Researcher: The target is dUTP diphosphatase, the enzyme that hydrolyses dUTP. The site is a stretch of its beta strands and neighbouring loops.

Target sequence: MATALEALLVYRLGEQGRLPEQLGTSGIYTLFSPIDFVVPPNGAAIIYLQIRIAIPDAYVGQLGSLREQVRDGVFVGAEYLDSSVTSELKVLLFNHSPYFYQGNAGDAVARLKLTRVFYPSVQEATIV

Starting minibinder: MLTVKPVKQEFERKDKDGKVISRDFVFQYDISTDNGSRYALNAGDPPKSKEEIEAAVRRFLSDFPGFDASRFEVEVLQ

This is the structural model for those sequences.
């Protein structure tokens, strides 16, 4: 069985780090905050998740916003992760509302989508 | 120039029905740039020395691809 080549290996780097939760058998994973946090009005905040994710070769991870956060004007800063990333995972939150946004430890803060990738060379086309 | 101000931000704990059951606070560093951008870096703990705060902010900046934190001086305010 070749499923080990598609396993999402996650390392907990701190006591409060939480493993992502896979949505069914999809390539979508919920990420959780280890800490209480706020995002100021019209500002941004960073949440370090106390985990490291080993992205498999030929995949890219893309961080995305949660629907509940977007309804409140809060968006995740886009970030692409590939197999070369060995650092602690972080989530950048932007708050486009006039209100403080609060999150508790254990709350979902972002989702990760894994996608297989193909990187073709750039070539100029000729109009026939 | 980056300007960093440590702040103590009020935080309301709520039950599942949205009722406030207690009040607490979180510590963050408010980061401002010369061009008017604002960021908050949640500190997790009470503010530390100015040197430790600057190091935390520079670590944050170095985690962004293409961002060159060496082009900025960092000033930590009281």
């Amino acid at each position: 069985m070749a499923t080990a080549l598609e396993a999402l290996l996650v390392y907990r780097l701190g006591e409060q780090g939480r493993l992502p939760e896979q949505l069914g058998t999809s390539g979508i994973y919920t990420l959780f905050s280890p800490i209480d946090f706020v995002v100021p009005p019209n500002g941004a905040a960073i949440i370090y998740l106390q985990i490291r994710i080993a992205i498999p070769d030929a995949y890219v991870g893309q961080l995305g916003s949660l629907r509940e956060q977007v309804r409140d004007g809060v968006f995740v800063g886009a970030e692409y992760l590939d197999s070369s990333v060995t650092s602690e995972l972080k989530v950048l939150l932007f708050n486009h509302s006039p209100y403080f946004y609060q999150g508790n430890a254990g709350d979902a803060v972002a989702r990760l989508k894994l996608t297989r990738v193909f990187y073709p060379s750039v070539q100029e086309a000729t109009i026939v | 120039m980056l300007t960093v101000k440590p702040v103590k931000q009020e935080f309301e704990r709520k039950d599942k029905d949205g009722k406030v059951i207690s009040r607490d606070f979180v510590f963050q560093y408010d980061i401002s740039t010369d061009n008017g951008s604002r960021y908050a870096l949640n500190a997790g703990d009470p503010p530390k020395s100015k040197e430790e705060i600057e190091a935390a902010v520079r670590r944050f900046l170095s985690d962004f691809p293409g961002f060159d934190a060496s082009r900025f001086e960092v000033e930590v305010l009281q």

Modeller: All structures and changes in binding here are computed, not measured. The starting design has no reliable pose on the target.

Researcher: Then neither Gln28, in the binder's second strand, nor Phe64, in a loop, has a defined partner. Does Gln28→Phe/Phe64→Met leave predicted affinity intact?

Modeller: It actually rises sharply, making this the best design so far. Phe28 rests on the target's Val38 and Phe100, and Met64 on its Ala45, Ile46 and Leu92. Covering these greasy patches probably settles the pose, though neither swap can take sole credit.

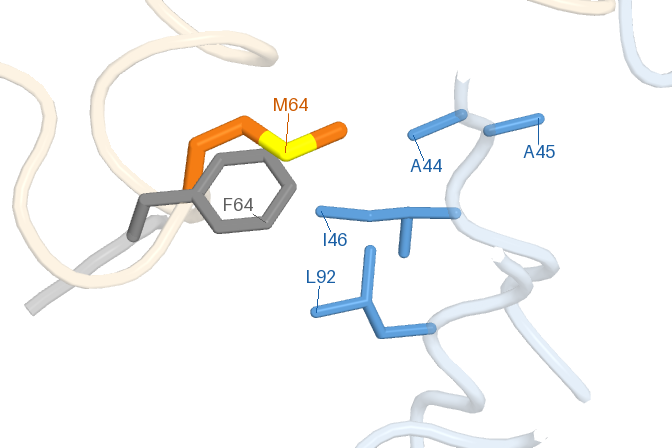
Phe64→Met near target Ala45, Ile46 and Leu92, with the old binder laid onto the new pose, the old side chain gray, the new one orange and target residues blue. Here and below, any dashes link polar atoms that lie close in one sampled model; the discussion ignores those that don't recur across predictions.

Researcher: In the binder's third strand, Arg38 and Ala40 both touch the target's Pro40 and pair with its Ala44 backbone. Is Arg38→Ser/Ala40→Val a help, a hindrance or neither?

Modeller: A predicted hindrance. Val40 adds contact with target Ala45 and a backbone bond to Ile46, but Ser38 loses its hold. Binder Phe28 also leaves Phe100, and binder Asp63 loses its salt bridge to Lys90, suggesting that the whole binder shifts.

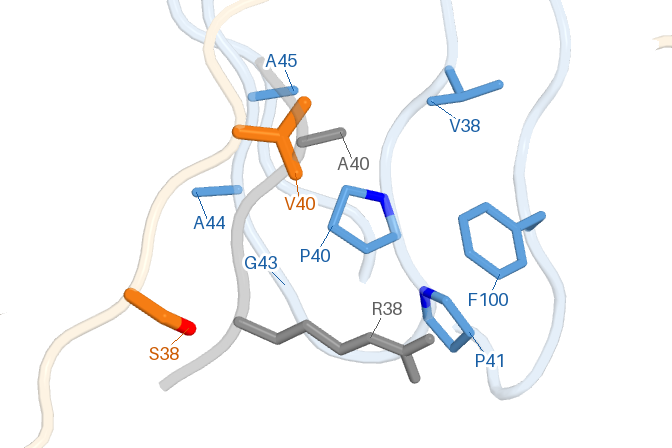
Arg38→Ser/Ala40→Val beside target Pro40, Ala44 and Ala45.

Researcher: Glu12, in the first strand, has no steady partner, while Phe60, in the helix, lies against target Ile46 and Tyr48. Would Glu12→Asn/Phe60→Tyr make the binder better?

Modeller: Probably, yes. Predicted binding improves, and both swaps carry forward. Asn12 only grazes target Gln102. Tyr60 keeps the ring's packing and adds a hydrogen bond to the Ile46 backbone, so its hydroxyl is the likelier contributor.

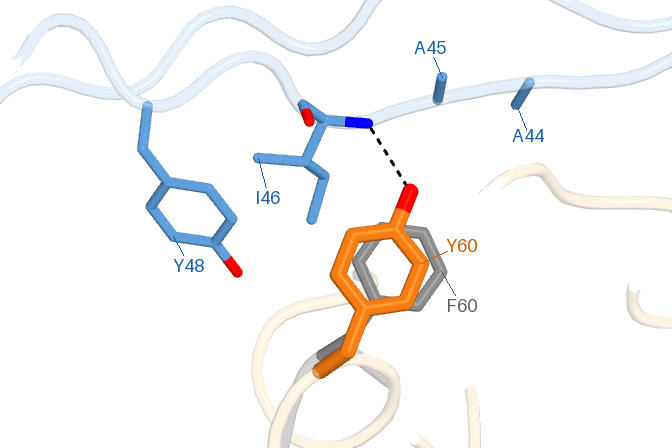
Phe60→Tyr beside target Ile46 and Tyr48.

Researcher: Binder Arg13 forms a salt bridge with target Asp36. Asn42, in the third strand, touches target Phe37 and hydrogen-bonds to the Val38 backbone. Does Arg13→Ser/Asn42→Thr reduce affinity?

Modeller: Yes, predicted affinity falls. Ser13 has no lasting contact, and Thr42 keeps only Phe37. The shorter side chains probably cannot reach the old polar partners.

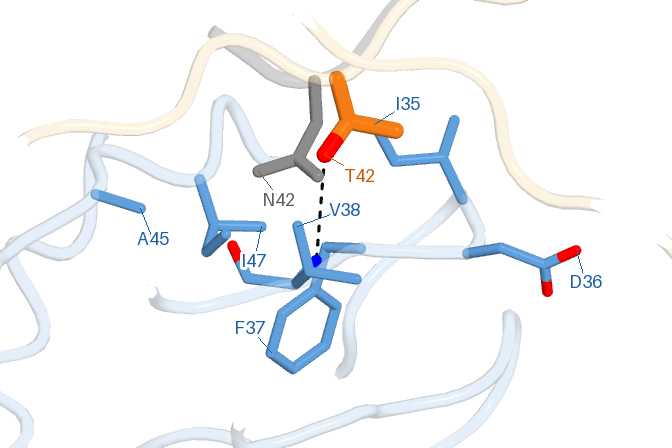
Asn42→Thr near target Phe37 and Val38.

Researcher: Back on the best design so far, Phe28 covers target Val38 and Phe100, and Asn42 holds Phe37 and Val38. Which way does binding move with Phe28→Trp/Asn42→Tyr?

Modeller: Downward, in the prediction. Trp28 adds target Pro40, while Tyr42 keeps the backbone bond and spreads onto Ile35, Ala45 and Ile47. The extra contacts don't explain the decline.

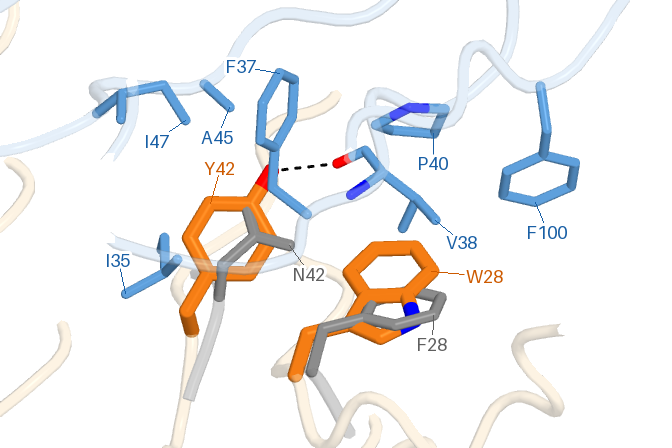
Phe28→Trp/Asn42→Tyr among target Ile35, Phe37, Val38, Pro40 and Phe100.

Researcher: Phe11, in the first strand, leans on target Asp36 and Gln102. Asp63, in the helix, hydrogen-bonds to target Tyr48 and pairs with Lys90. Does affinity survive Phe11→Arg/Asp63→Asn intact?

Modeller: No, it is predicted to drop. Arg11 gains a salt bridge to Asp36 and hydrogen bonds to Gly103 and Asn104, but neutral Asn63 keeps only Tyr48. Binder Asp24 also ends up near target Asp36. That repulsion and the lost Lys90 pairing may outweigh the gains.

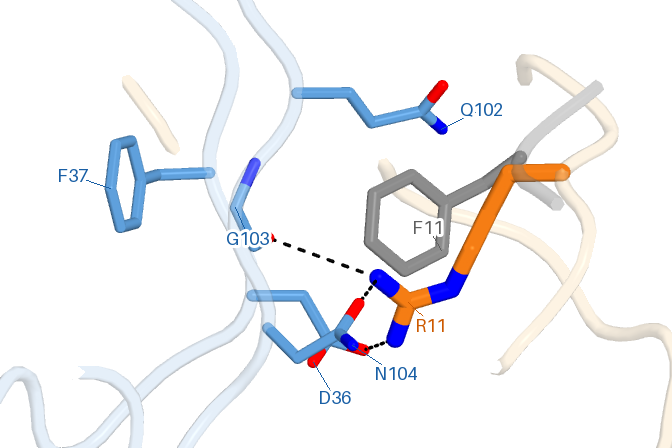
Phe11→Arg near target Asp36, Gln102, Gly103 and Asn104.

Researcher: Asn42 bonds to the target's Val38 backbone, and Asp63 to its Tyr48 and Lys90. What is your verdict on Asn42→Leu/Asp63→Trp?

Modeller: A severe hindrance, with no reliable pose predicted at all. Both swaps replace small polar groups with hydrophobic bulk, which plausibly removes anchors from separate parts of the interface at once.

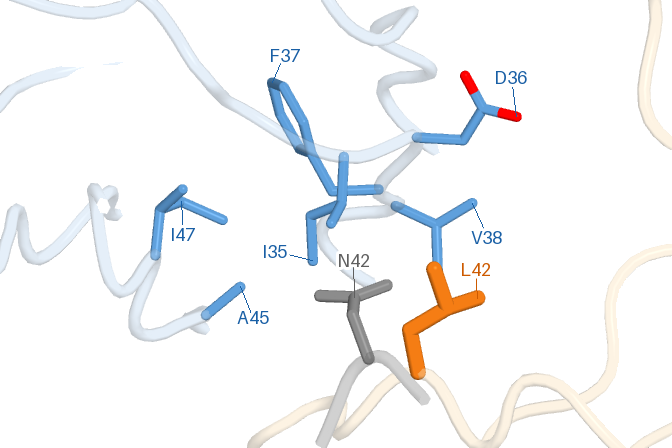
Asn42→Leu with target Phe37 and Val38.

Researcher: Arg38 lies along target Pro40 and Ala44, with Asp63 still facing Tyr48 and Lys90. Would Arg38→Ser/Asp63→Leu be an improvement?

Modeller: Probably not; the prediction is far worse. This time Ser38 keeps its contacts. Leu63 touches Tyr48 but can form neither the hydrogen bond nor the salt bridge, a likely cost that fresh packing elsewhere on target Val38 and Ala45 fails to repay.

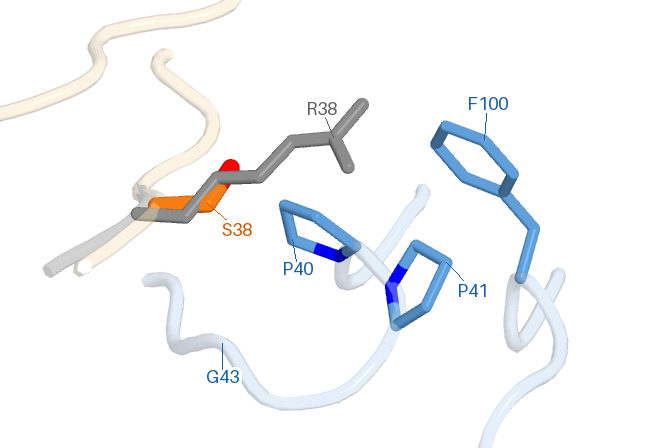
Arg38→Ser near target Pro40, Pro41 and Gly43.

Researcher: Asn12 just brushes target Gln102, and Ser32, in the second strand, has no steady partner. Does Asn12→Asp/Ser32→Thr weaken binding?

Modeller: No, predicted affinity seems steady, and the swaps are not kept. Neither new residue makes lasting contact, so both positions appear peripheral.

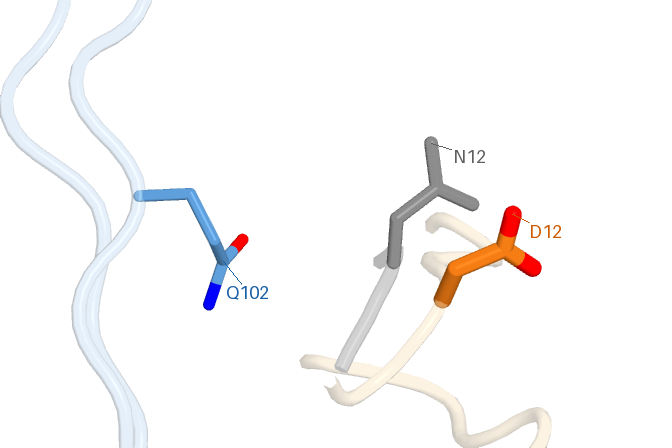
Asn12→Asp near target Gln102.

Researcher: Phe11 sits against target Asp36 and Gln102, while Tyr60 covers Ile46 and Tyr48 and bonds to the Ile46 backbone. Where does Phe11→Tyr/Tyr60→His take binding?

Modeller: Down, according to the prediction. Tyr11 hydrogen-bonds to Asp36 and still touches Gln102. His60 stays on Ile46 and bonds to Tyr48, but gives up the backbone bond and the Tyr48 packing. Its smaller ring may fill this spot less well.

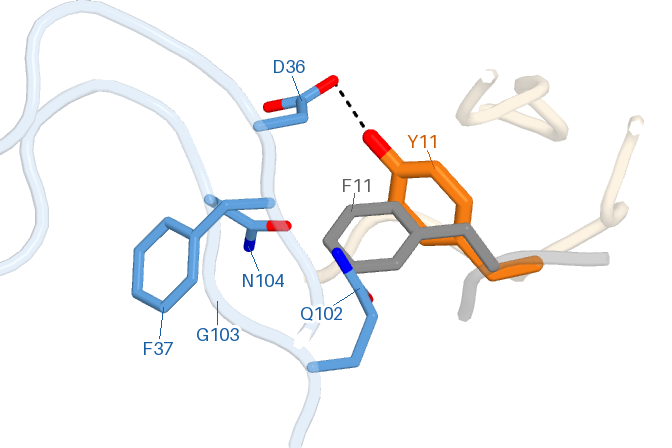
Phe11→Tyr near target Asp36 and Gln102.

Researcher: Gln9, in the first strand, only skims target Val38, Phe100 and Gln102, and Asp63 holds Tyr48 and Lys90. Does Gln9→Arg/Asp63→Leu preserve affinity?

Modeller: No, computed affinity drops. Arg9 settles on Phe100, but Leu63 again trades its polar bonds for simple contact with Tyr48. This decline is smaller than with the earlier Leu63 variant, so the accompanying swap seems to matter too.

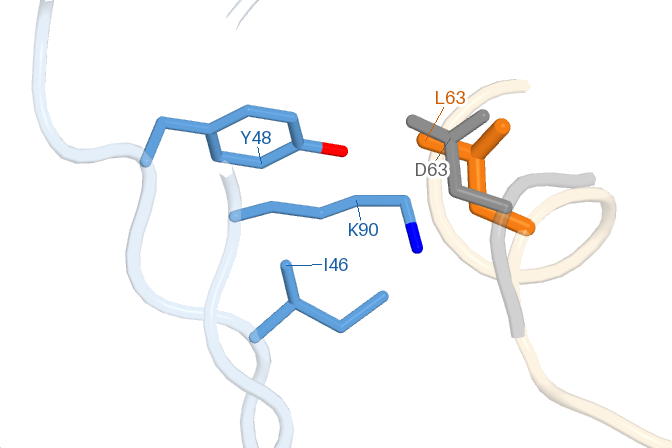
Asp63→Leu near target Ile46, Tyr48 and Lys90.

Researcher: That leaves Gln9 skimming the same residues, while Lys50, in the helix, has no steady partner. Does Gln9→Met/Lys50→Asp help, hinder or do neither?

Modeller: It is predicted to help, and becomes the best design so far. Met9 lies on target Phe100, where a flexible hydrophobic chain suits the aromatic ring. Asp50 makes no lasting contact, though an indirect effect of reversing the charge remains possible.

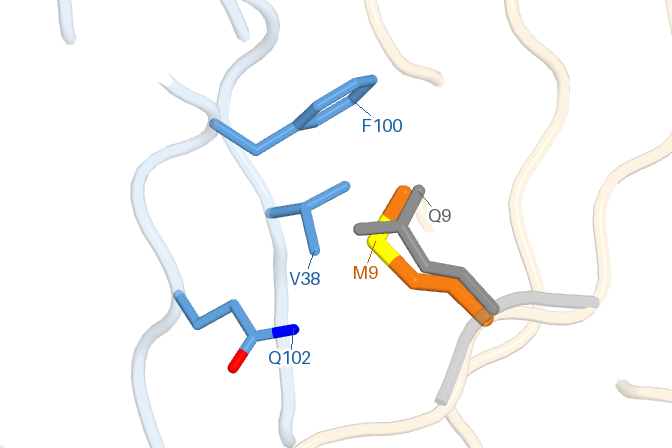
Gln9→Met near target Val38, Phe100 and Gln102.

Researcher: Glu10, in the first strand, grazes target Gln102, and Asn42 still holds Phe37 and the Val38 backbone. Would Glu10→Gln/Asn42→Tyr give a better binder?

Modeller: Probably not; the prediction is worse. Gln10 likewise grazes Gln102, while Tyr42 now touches only target Ile35. Both tyrosine variants lose ground despite different contacts, hinting that this position suits a compact side chain.

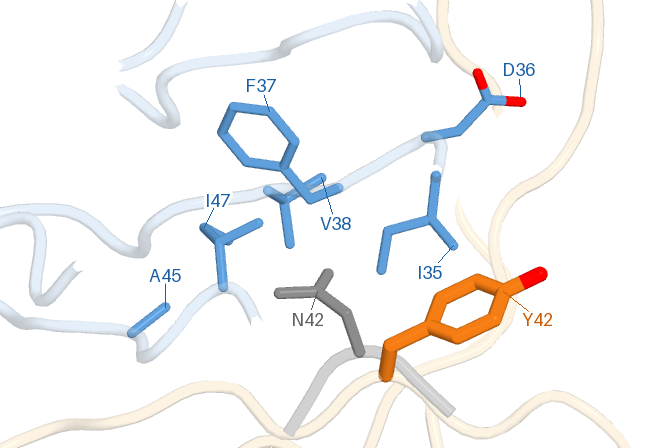
Glu10→Gln/Asn42→Tyr, showing position 42 near target Ile35, Phe37 and Val38.

Researcher: Arg13 pairs with target Asp36, and Phe28 spans Val38 and Phe100. Does Arg13→Met/Phe28→Leu lower affinity?

Modeller: Yes, the predicted loss is large. Met13 merely brushes target Asn104, and Leu28 keeps Val38 but loses Phe100. Binder Asp24 again comes close to Asp36. A missing salt bridge, lost aromatic contact and charge repulsion could all contribute.

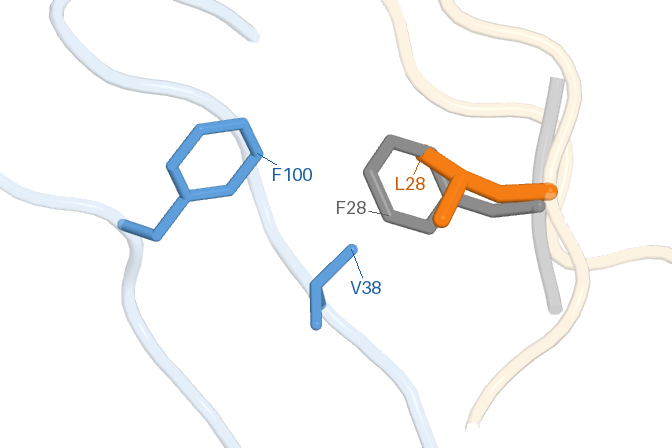
Phe28→Leu near target Val38 and Phe100.

Researcher: Met9 rests on target Phe100, and Lys14, in the same strand, hardly reaches Asn104. Which direction does binding move with Met9→Phe/Lys14→Arg?

Modeller: Nowhere much; the prediction stays flat, so Met9 and Lys14 remain. Phe9 extends onto target Val38 and Gln102, while Arg14 has no steady partner. Methionine may already supply the packing that is useful here.

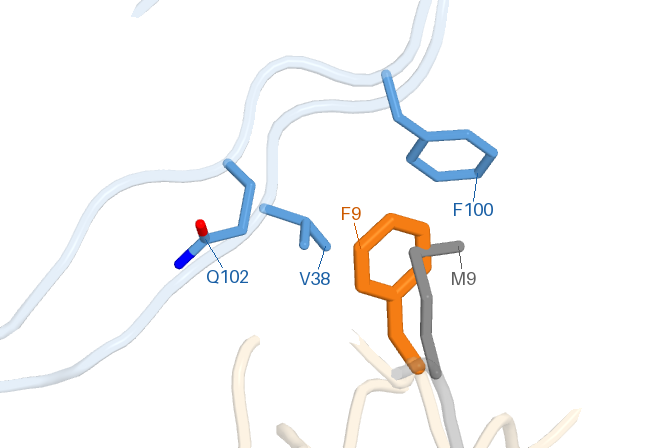
Met9→Phe near target Val38, Phe100 and Gln102.

Researcher: Tyr60 bonds to the target's Ile46 backbone and covers Ile46 and Tyr48. In the best design so far, Asp63 touches and hydrogen-bonds to Tyr48. Does Tyr60→Phe/Asp63→Glu leave affinity intact?

Modeller: No, predicted affinity falls steeply. Glu63 keeps the Tyr48 contacts, but Phe60 retains only its packing on Ile46. That again points to the tyrosine hydroxyl, although the longer acid may share responsibility.

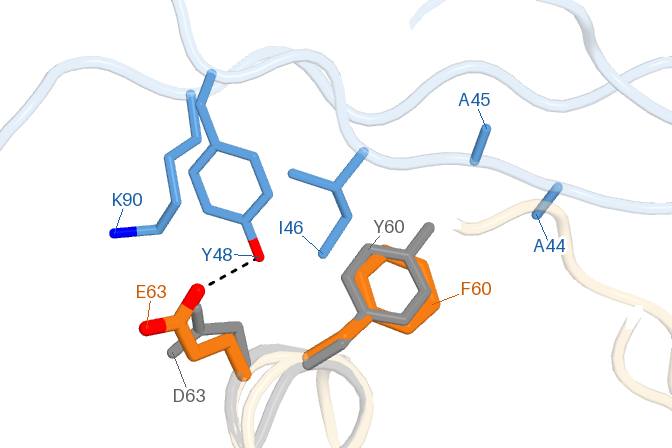
Tyr60→Phe/Asp63→Glu near target Ile46, Tyr48 and Lys90.

Researcher: Which design is best overall?

Modeller: The one carrying Gln9→Met/Glu12→Asn/Gln28→Phe/Lys50→Asp/Phe60→Tyr/Phe64→Met. It has a confidently modelled interface and far better predicted binding than the start.

Final sequence: MLTVKPVKMEFNRKDKDGKVISRDFVFFYDISTDNGSRYALNAGDPPKSDEEIEAAVRRYLSDMPGFDASRFEVEVLQ

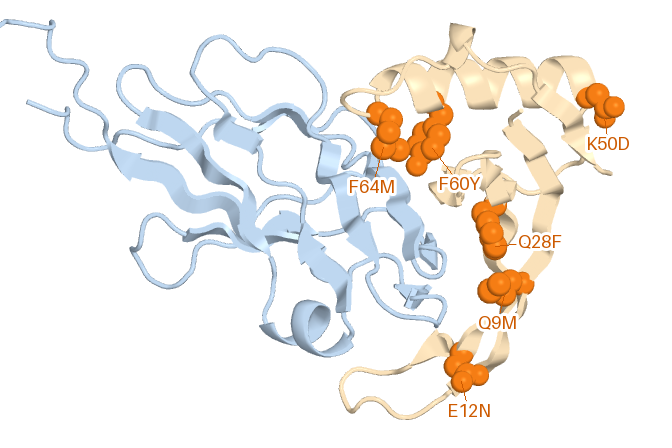
The whole final complex, with the target pale blue, the binder pale orange and side chains that differ from the start as orange spheres.

Researcher: So what does this target want from a binder?

Modeller: The predictions favor hydrophobic cover on two patches. Binder Phe28 spans target Val38 and Phe100, with methionine or phenylalanine at position 9 also on Phe100. Binder Tyr60, Met64 and Pro65 cover the patch formed by target Ile46, Tyr48 and Leu92. Binder Phe11 and Val26 add packing around target Asp36.

They also favor precise polar anchors. Binder Arg38 and Ala40 pair with the target's Ala44 backbone, Asn42 bonds to its Val38 backbone, and Tyr60 to its Ile46 backbone. Arg13 supplies a positive charge for target Asp36, and Asp63 a short acid for target Tyr48, though its Lys90 salt bridge is absent from the final model.

They lean against hydrophobic or bulky replacements at binder positions 42 and 63, losing the charge at 13 or the hydroxyl at 60, resizing Phe28, and bringing an acid near target Asp36. Because the swaps come in pairs, each preference is an inference, and extra contacts alone do not reliably improve predicted binding.